Student: How does a small protein grip a mostly helical surface where aromatic and aliphatic side chains lie among charged and polar ones? The target is the Activator of Hsp90 ATPase homolog 1-like protein from Cytophagales, and the design is a 72-residue minibinder.

Target sequence: METSYSILIHARPESVWAALTEPAQMIRWMGDPEMRLEVETDWLPGSPVIVRGFHHVSFENRGTVLAAEKNRRLEYTHLSSVSRLRDIPENHTVFSFLLTPEKEHTLLALSLRNFPTESIRKHFEFYWPATLTILKEVAEENVNDSL

Starting binder: MTKEERLAAIREYRATELAELIKDYPESLQKTINDFVDINLSAVKAGDPSALSLEGIKYLINRTIYAFPKEQ

In silico complex, binder last:
């Protein structure tokens, strides 16, 4: 099954893309500053996407880039060490972002697929709606900086 | 910690800290948050390895509340 969200971001697709893909911006919306997140990826299809941090224990989120079509579509897989599941493809959730330009703005659609456990599905149902709001703020901050 | 200790800690958090945290938010949000806690209690009871820790539960609830529109 697939779960979908969308949010209108008052920024051009280029700014939203930068927020989604630049490690310095990703750490601003993916978690809290005290987690000291570190992002490792080159966004080339087939390459890893790794996010490391600390929240009471060290954790690592690992995935594979499936698509990175600049300013249009980003898709990658995700499994967190906190799930304690084996790192095999069937345990990964797929995150799919689609950017649709709307004049000076961007409609960002996120779809999630493959939930190996109900706990993981519910985790994302809490994580992503709030996170998309924070991502919107990060992406829109770049527009304001141009003033 | 043991399964029983994890369950007790989550129940205590819900009854005390969480109840106070969410009391002034809409009933629909309170229900959504409490349903989230129930899912996590069930996962711990079932021995689900992906069940969140209490700290993970708190983090996600706090993040959801932070992002919730404060307007009317």
């Amino acid at each position: 099954m697939e779960t979908s969200y969308s949010i209108l971001i008052h920024a051009r697709p280029e700014s939203v893309w930068a927020a989604l893909t630049e490690p310095a911006q990703m750490i601003r919306w993916m978690g809290d500053p005290e987690m000291r997140l570190e992002v490792e990826t080159d966004w080339l299809p087939g390459s890893p996407v790794i996010v490391r941090g600390f929240h009471h224990v060290s954790f690592e989120n690992r995935g594979t880039v499936l698509a990175a079509e600049k300013n249009r579509r980003l898709e990658y897989t995700h499994l967190s060490s906190v799930s304690r599941l084996r790192d095999i493809p069937e345990n990964h959730t797929v995150f799919s972002f689609l950017l649709t330009p709307e004049k000076e703005h961007t409609l960002l659609a996120l779809s999630l697929r493959n939930f190996p456990t109900e706990s993981i599905r519910k985790h994302f149902e809490f994580y992503w709606p709030a996170t998309l709001t924070i991502l919107k703020e990060v992406a829109e901050e770049n527009v304001n900086d141009s003033l | 910690m043991t399964k029983e200790e994890r369950l007790a800690a989550i129940r205590e958090y819900r009854a005390t800290e969480l109840a106070e945290l969410i009391k002034d938010y809409p009933e629909s949000l309170q229900k959504t948050i409490n349903d989230f806690v129930d899912i996590n209690l069930s996962a711990v009871k079932a021995g689900d390895p992906s069940a969140l820790s209490l700290e993970g539960i708190k983090y996600l609830i706090n993040r959801t509340i932070y992002a919730f529109p404060k307007e009317q």

Tutor: It has to cover nonpolar surface while leaving polar groups with partners or access to water. In the starting model, the binder's helix 2 lies against target K122 and F126, and the following loop reaches target S83 and S119. Helix 3 extends across to target W29 and I134. All structures and outcomes here come from computation, and none from laboratory measurement.

Student: What does F36→S, in the binder's helix 2, do?

Tutor: It is predicted to be strongly deleterious. F36 rests against target K122 and F126, whereas the serine candidate cannot be placed reliably on the target. Losing a large nonpolar ring probably removes an anchor. The starting design remains the parent sequence, the one on which mutations are made.

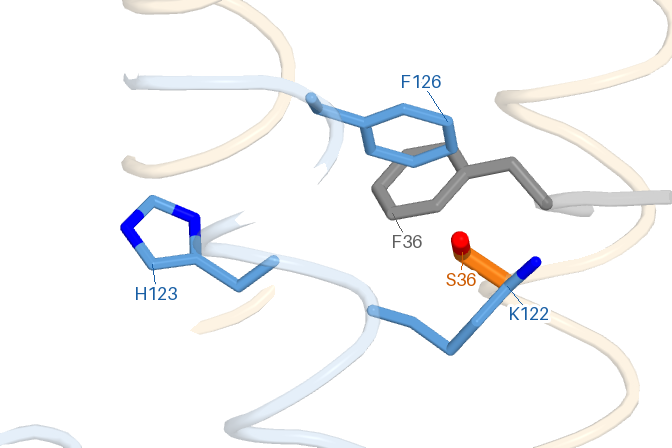
F36→S beside target K122, H123 and F126, with the old side chain gray, the new one orange and target residues blue. In every panel, a dashed line is a polar contact in that particular model; a bond that most other predictions lack is treated as absent in the text.

Student: And I39→N, a turn along that helix?

Tutor: Predicted binding is improved. Both side chains touch target K122, so the visible changes lie elsewhere. Binder L60 and I61 gain contact with target F126, and binder L52 with target H123. Meanwhile, binder F36 leaves K122, and binder S50 and T64 lose hydrogen bonds to the target's backbone. The interface seems to resettle, though no single contact explains the gain. N39 is carried forward.

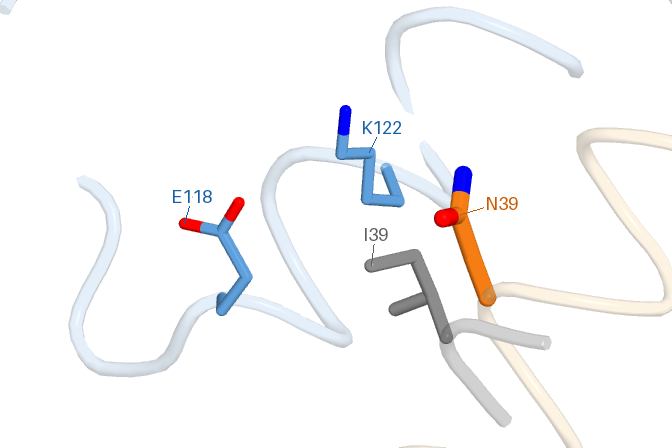
I39→N with target E118 and K122.

Student: What about S50→M, in the loop after helix 2?

Tutor: This candidate is more likely to bind, by the model. Serine touches target S83 and I120 and hydrogen-bonds to T117. Methionine gives up that bond but spreads across target V82, S83, S119, I120 and H123, so its long, flexible side chain probably fills space that serine cannot. Next door, binder P49 trades a backbone hydrogen bond to target R84 for close contact with S83 and R84. M50 joins the parent sequence.

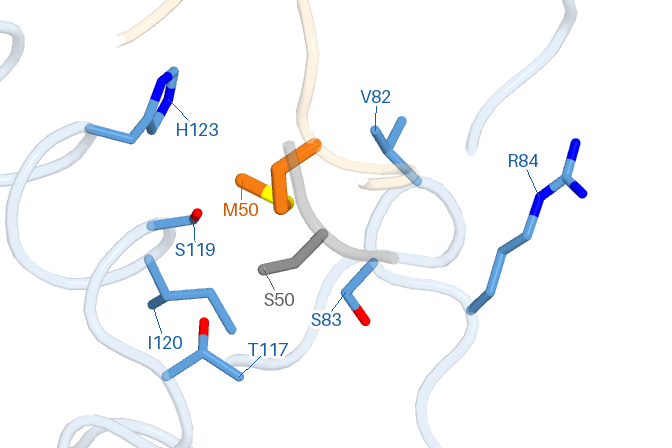
S50→M among target V82, S83, R84, T117, S119, I120 and H123.

Student: How does F36→K fare?

Tutor: Predicted binding is greatly reduced. Lysine still reaches target F126, as phenylalanine does, but binder T32 and I33 lose their hold on that ring. A flexible, charged chain is probably a poor substitute for a flat aromatic face.

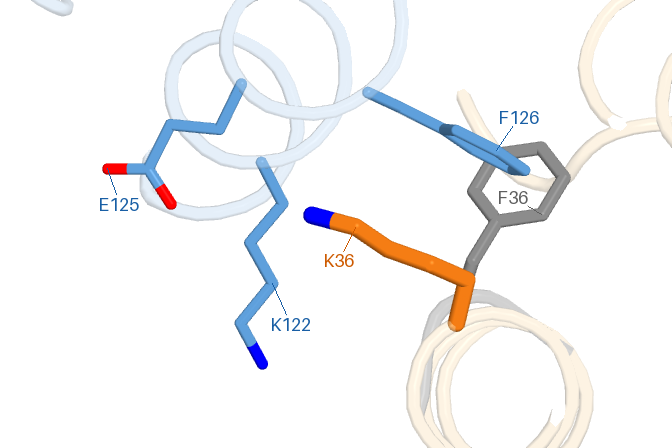
F36→K near target K122, E125 and F126.

Student: And F36→L?

Tutor: The candidate is less likely to bind, by the model, though the drop is smaller than with serine or lysine. Leucine keeps the contact with target F126. Its nonpolar bulk seems to replace only part of what the ring supplies, so F36 stays.

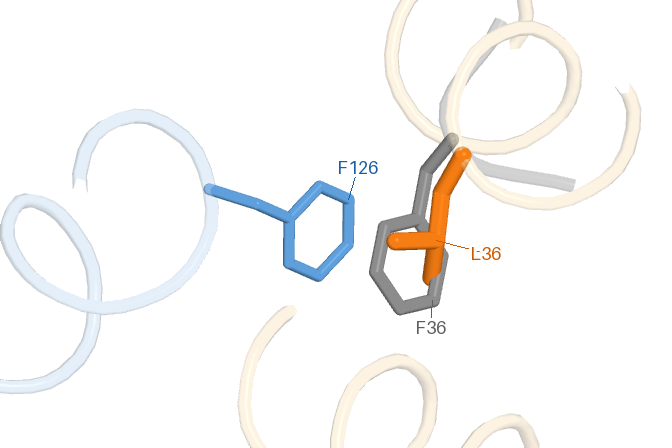
F36→L beside target F126.

Student: What happens with F68→Y, in the loop after helix 3?

Tutor: The mutation is predicted to be neutral. F68 lies against target P129 and A130, while tyrosine makes no lasting contact with the target. That suggests these contacts contribute little. The parent sequence keeps F68.

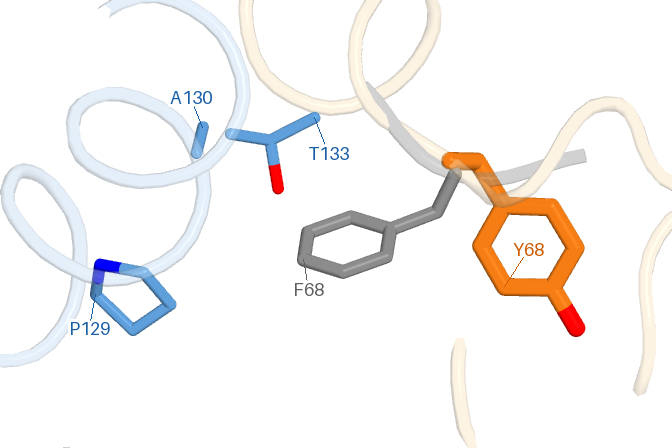
F68→Y with target P129, A130 and T133.

Student: What does R63→F do within helix 3?

Tutor: It sharply reduces predicted binding. Arginine hydrogen-bonds to the backbone of target W29 and to T131, and leans against T131 and I134. With phenylalanine, the model finds no dependable binding arrangement. The ring cannot donate those hydrogen bonds, which is a likely cause, although its different shape may also matter.

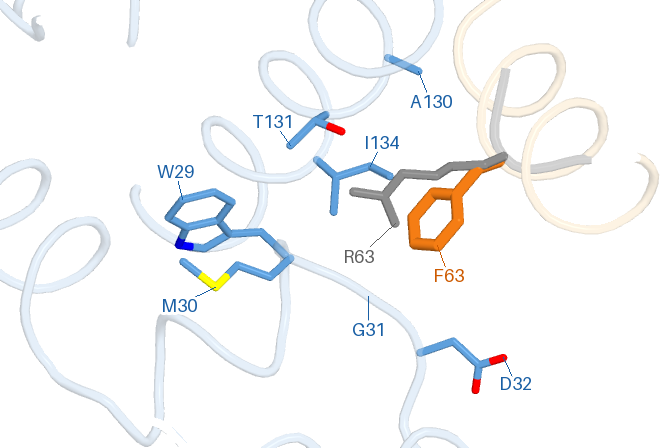
R63→F laid onto the parent sequence's pose, near target W29, M30, T131 and I134.

Student: And I33→Y, in helix 2?

Tutor: This candidate is far less likely to bind, by the model. Isoleucine and tyrosine both touch target F126, so the contacts do not explain the loss. The larger side chain may fit poorly here, but that is conjecture.

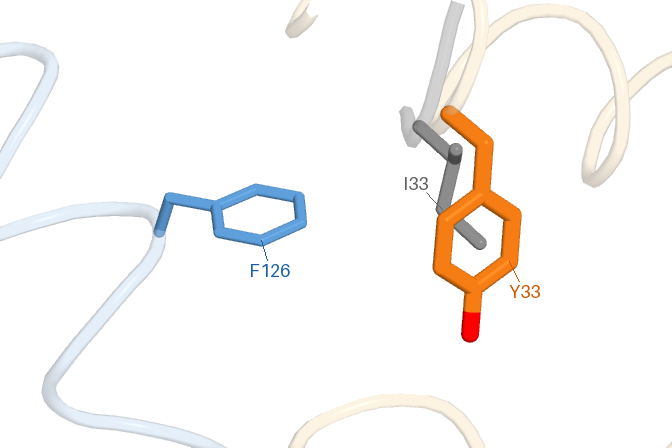
I33→Y next to target F126.

Student: How about P49→S, in the loop between helices 2 and 3?

Tutor: Predicted binding is essentially unchanged. Proline sits against target S83 and R84. Serine keeps the R84 contact and hydrogen-bonds to the backbone of target V82 and S83. New hydrogen bonds often just replace bonds to water, which may explain the even trade. P49 stays.

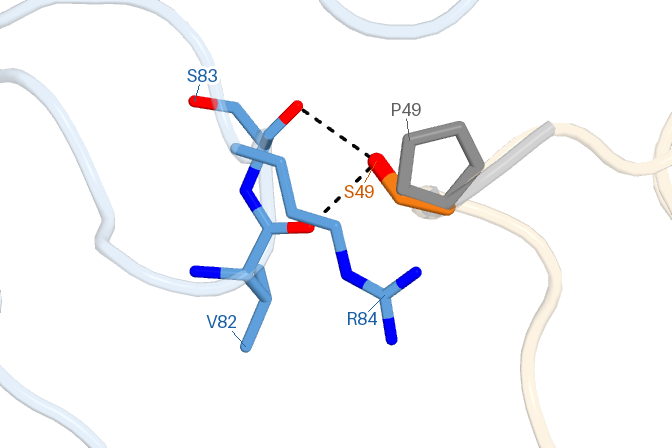
P49→S alongside target V82, S83 and R84.

Student: What comes of F36→V?

Tutor: A large reduction in predicted binding. Valine still meets target F126, but binder T32 and I33 lose that contact, and binder P49 parts from target S83. Valine is short and favors helices less than leucine does, so it may support this cluster poorly. Serine, lysine, leucine and valine all fall short of phenylalanine here.

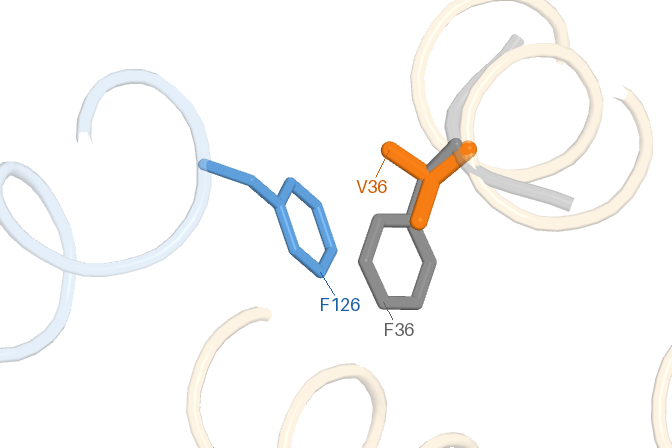
F36→V with target F126.

Student: What about A43→W, farther along helix 2?

Tutor: It is predicted to be beneficial. Alanine has no persistent contact with the target, whereas tryptophan reaches target S119 and K122. Its broad ring plausibly covers the hydrocarbon part of that lysine. The gain comes even though binder N39 draws back from K122, M50 leaves target V82, and S53 loses a hydrogen bond to target H56. W43 enters the parent sequence alongside N39 and M50.

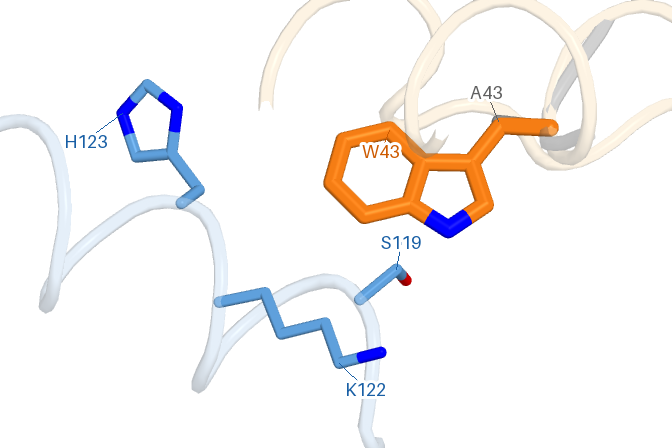
A43→W near target S119, K122 and H123.

Student: And L60→S, in helix 3?

Tutor: By the model, this candidate is about as likely to bind as the parent sequence. Leucine rests on target F126, while serine only grazes it. Apparently not every neighbor of that ring matters equally, since serine is tolerated here but not at binder position 36. L60 is retained.

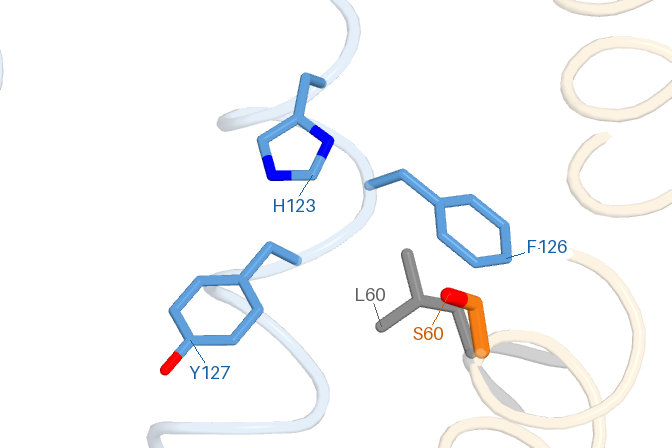
L60→S beside target H123, F126 and Y127.

Student: What does N39→D give?

Tutor: No real change in predicted binding. Asparagine now only brushes target K122, and aspartate makes closer contact and a salt bridge with it. The cost of taking water away from both charges may cancel their attraction. The mutation is not kept.

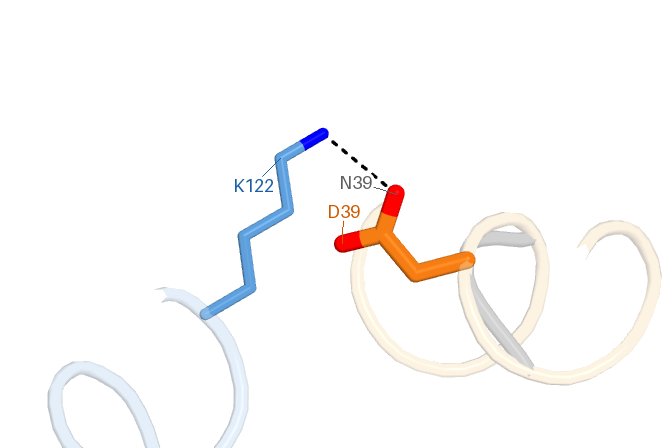
N39→D with target K122.

Student: How does D48→Q, in the loop after helix 2, fare?

Tutor: It is predicted to be deleterious. Both residues hydrogen-bond to target S119, and binder M50 even regains target V82, so the contacts offer no clear reason. Aspartate's charge or shorter reach may suit this loop better.

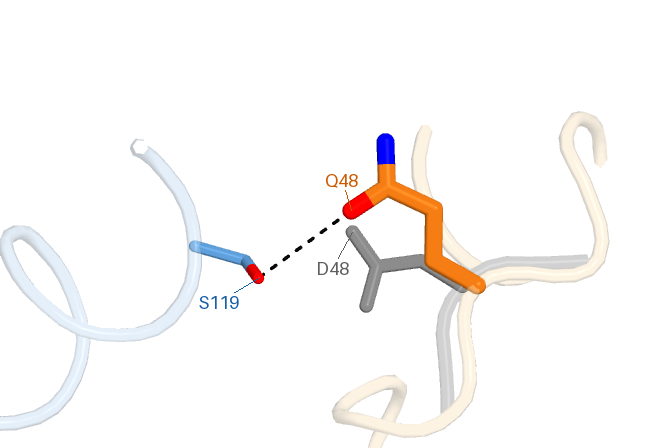
D48→Q next to target S119.

Student: And N39→W?

Tutor: Predicted binding stays about level. Tryptophan lies against target K122 more fully than asparagine does, while binder Y59 loses its hydrogen bond to the backbone of target D32. With W43 present, position 39 seems to accept quite different side chains without profiting from more contact with K122. N39 remains.

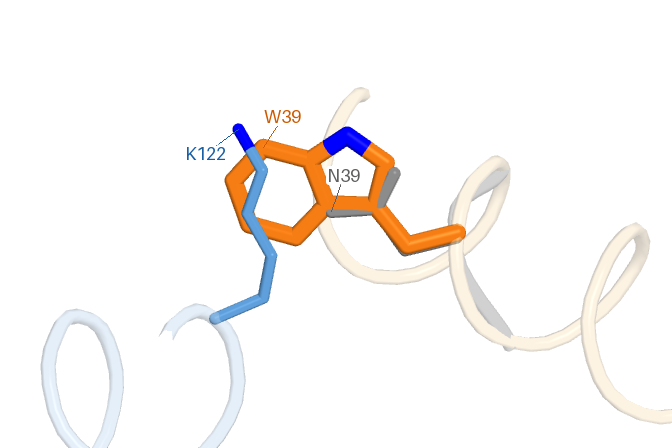
N39→W beside target K122.

Student: What happens with Y59→M, in helix 3?

Tutor: The prediction is neutral. Tyrosine touches target G31, D32 and M35 and hydrogen-bonds to the D32 backbone. Methionine keeps contact with D32 and M35 but lacks that bond, and binder R63 sits less closely against target T131. Covering this patch may be enough without the hydroxyl group. The parent sequence keeps Y59.

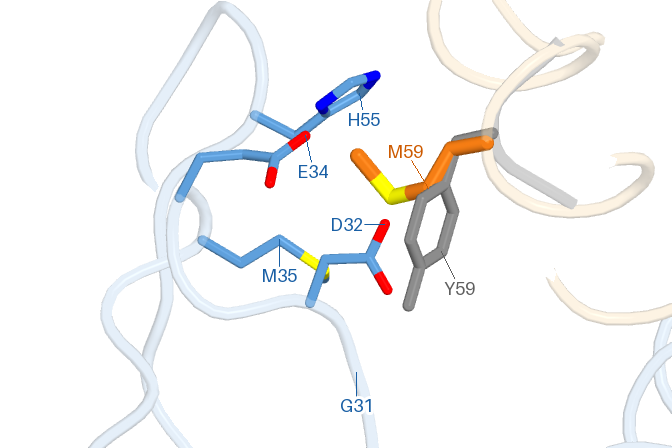
Y59→M among target G31, D32, E34, M35 and H55.

Student: What about W43→H?

Tutor: Predicted binding falls steeply. Histidine keeps tryptophan's contact with target S119 but loses K122. Elsewhere, binder Y59 loses its bond to target D32, and binder R63 loosens against target T131. The smaller, more polar ring probably cannot cover the surface that tryptophan does, so W43 stays.

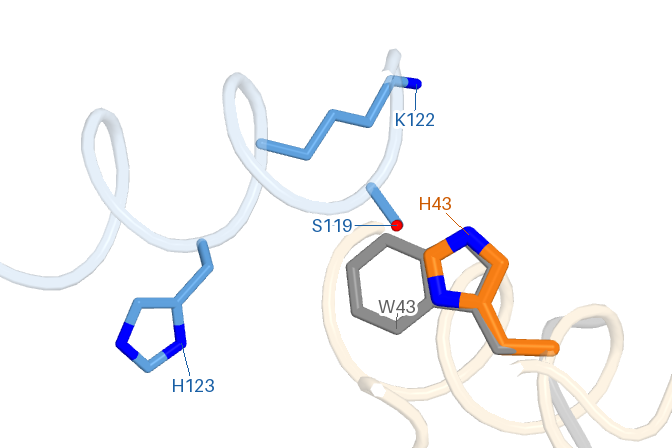
W43→H with target S119, K122 and H123.

Student: And A67→H, in helix 3?

Tutor: It leaves predicted binding about the same. Alanine touches target A130 and T133, while histidine touches I134 and hydrogen-bonds to E137. Binder Y66 loses its own contacts with I134 and E137, so histidine appears to take over its neighbor's role with no net gain. A67 is retained.

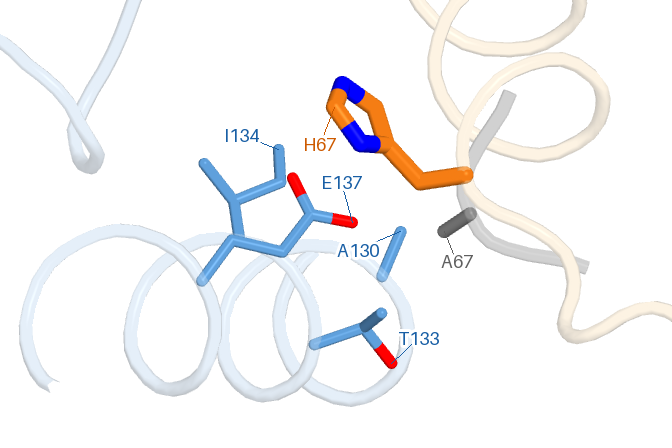
A67→H near target A130, T133, I134 and E137.

Student: Which design comes out best overall?

Tutor: The one carrying I39→N/A43→W/S50→M. By the model, it is far more likely to bind than the starting design, and its interface is predicted with confidence.

Final binder: MTKEERLAAIREYRATELAELIKDYPESLQKTINDFVDNNLSWVKAGDPMALSLEGIKYLINRTIYAFPKEQ

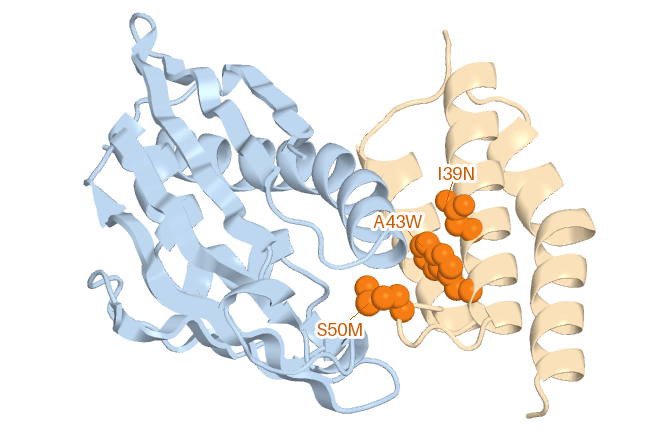
The whole final complex, with the target pale blue, the binder pale orange and the side chains from I39→N/A43→W/S50→M as orange spheres.

Student: So what does this target want from a binder?

Tutor: The predictions favor a well-fitted, largely nonpolar cluster around target F126, with phenylalanine at binder position 36 and isoleucine rather than tyrosine at 33. They favor tryptophan at 43 to cover target S119 and K122, and methionine at 50 to reach across target S83, I120 and H123. Polar residues matter too: arginine at binder position 63 supplies hydrogen bonds to the backbone of target W29 and to T131, and aspartate is preferred to glutamine at 48, beside target S119.

At binder position 39, asparagine is favored over isoleucine in the starting design, and aspartate or tryptophan does about as well as asparagine once W43 is present. Binder positions 49, 59, 60, 67 and 68 each tolerate the one substitution tried, and an added hydrogen bond or salt bridge does not by itself improve predicted binding. The predictions argue against shrinking the aromatic side chains at 36 and 43, placing lysine at 36, or exchanging the hydrogen-bonding arginine at 63 for a nonpolar ring.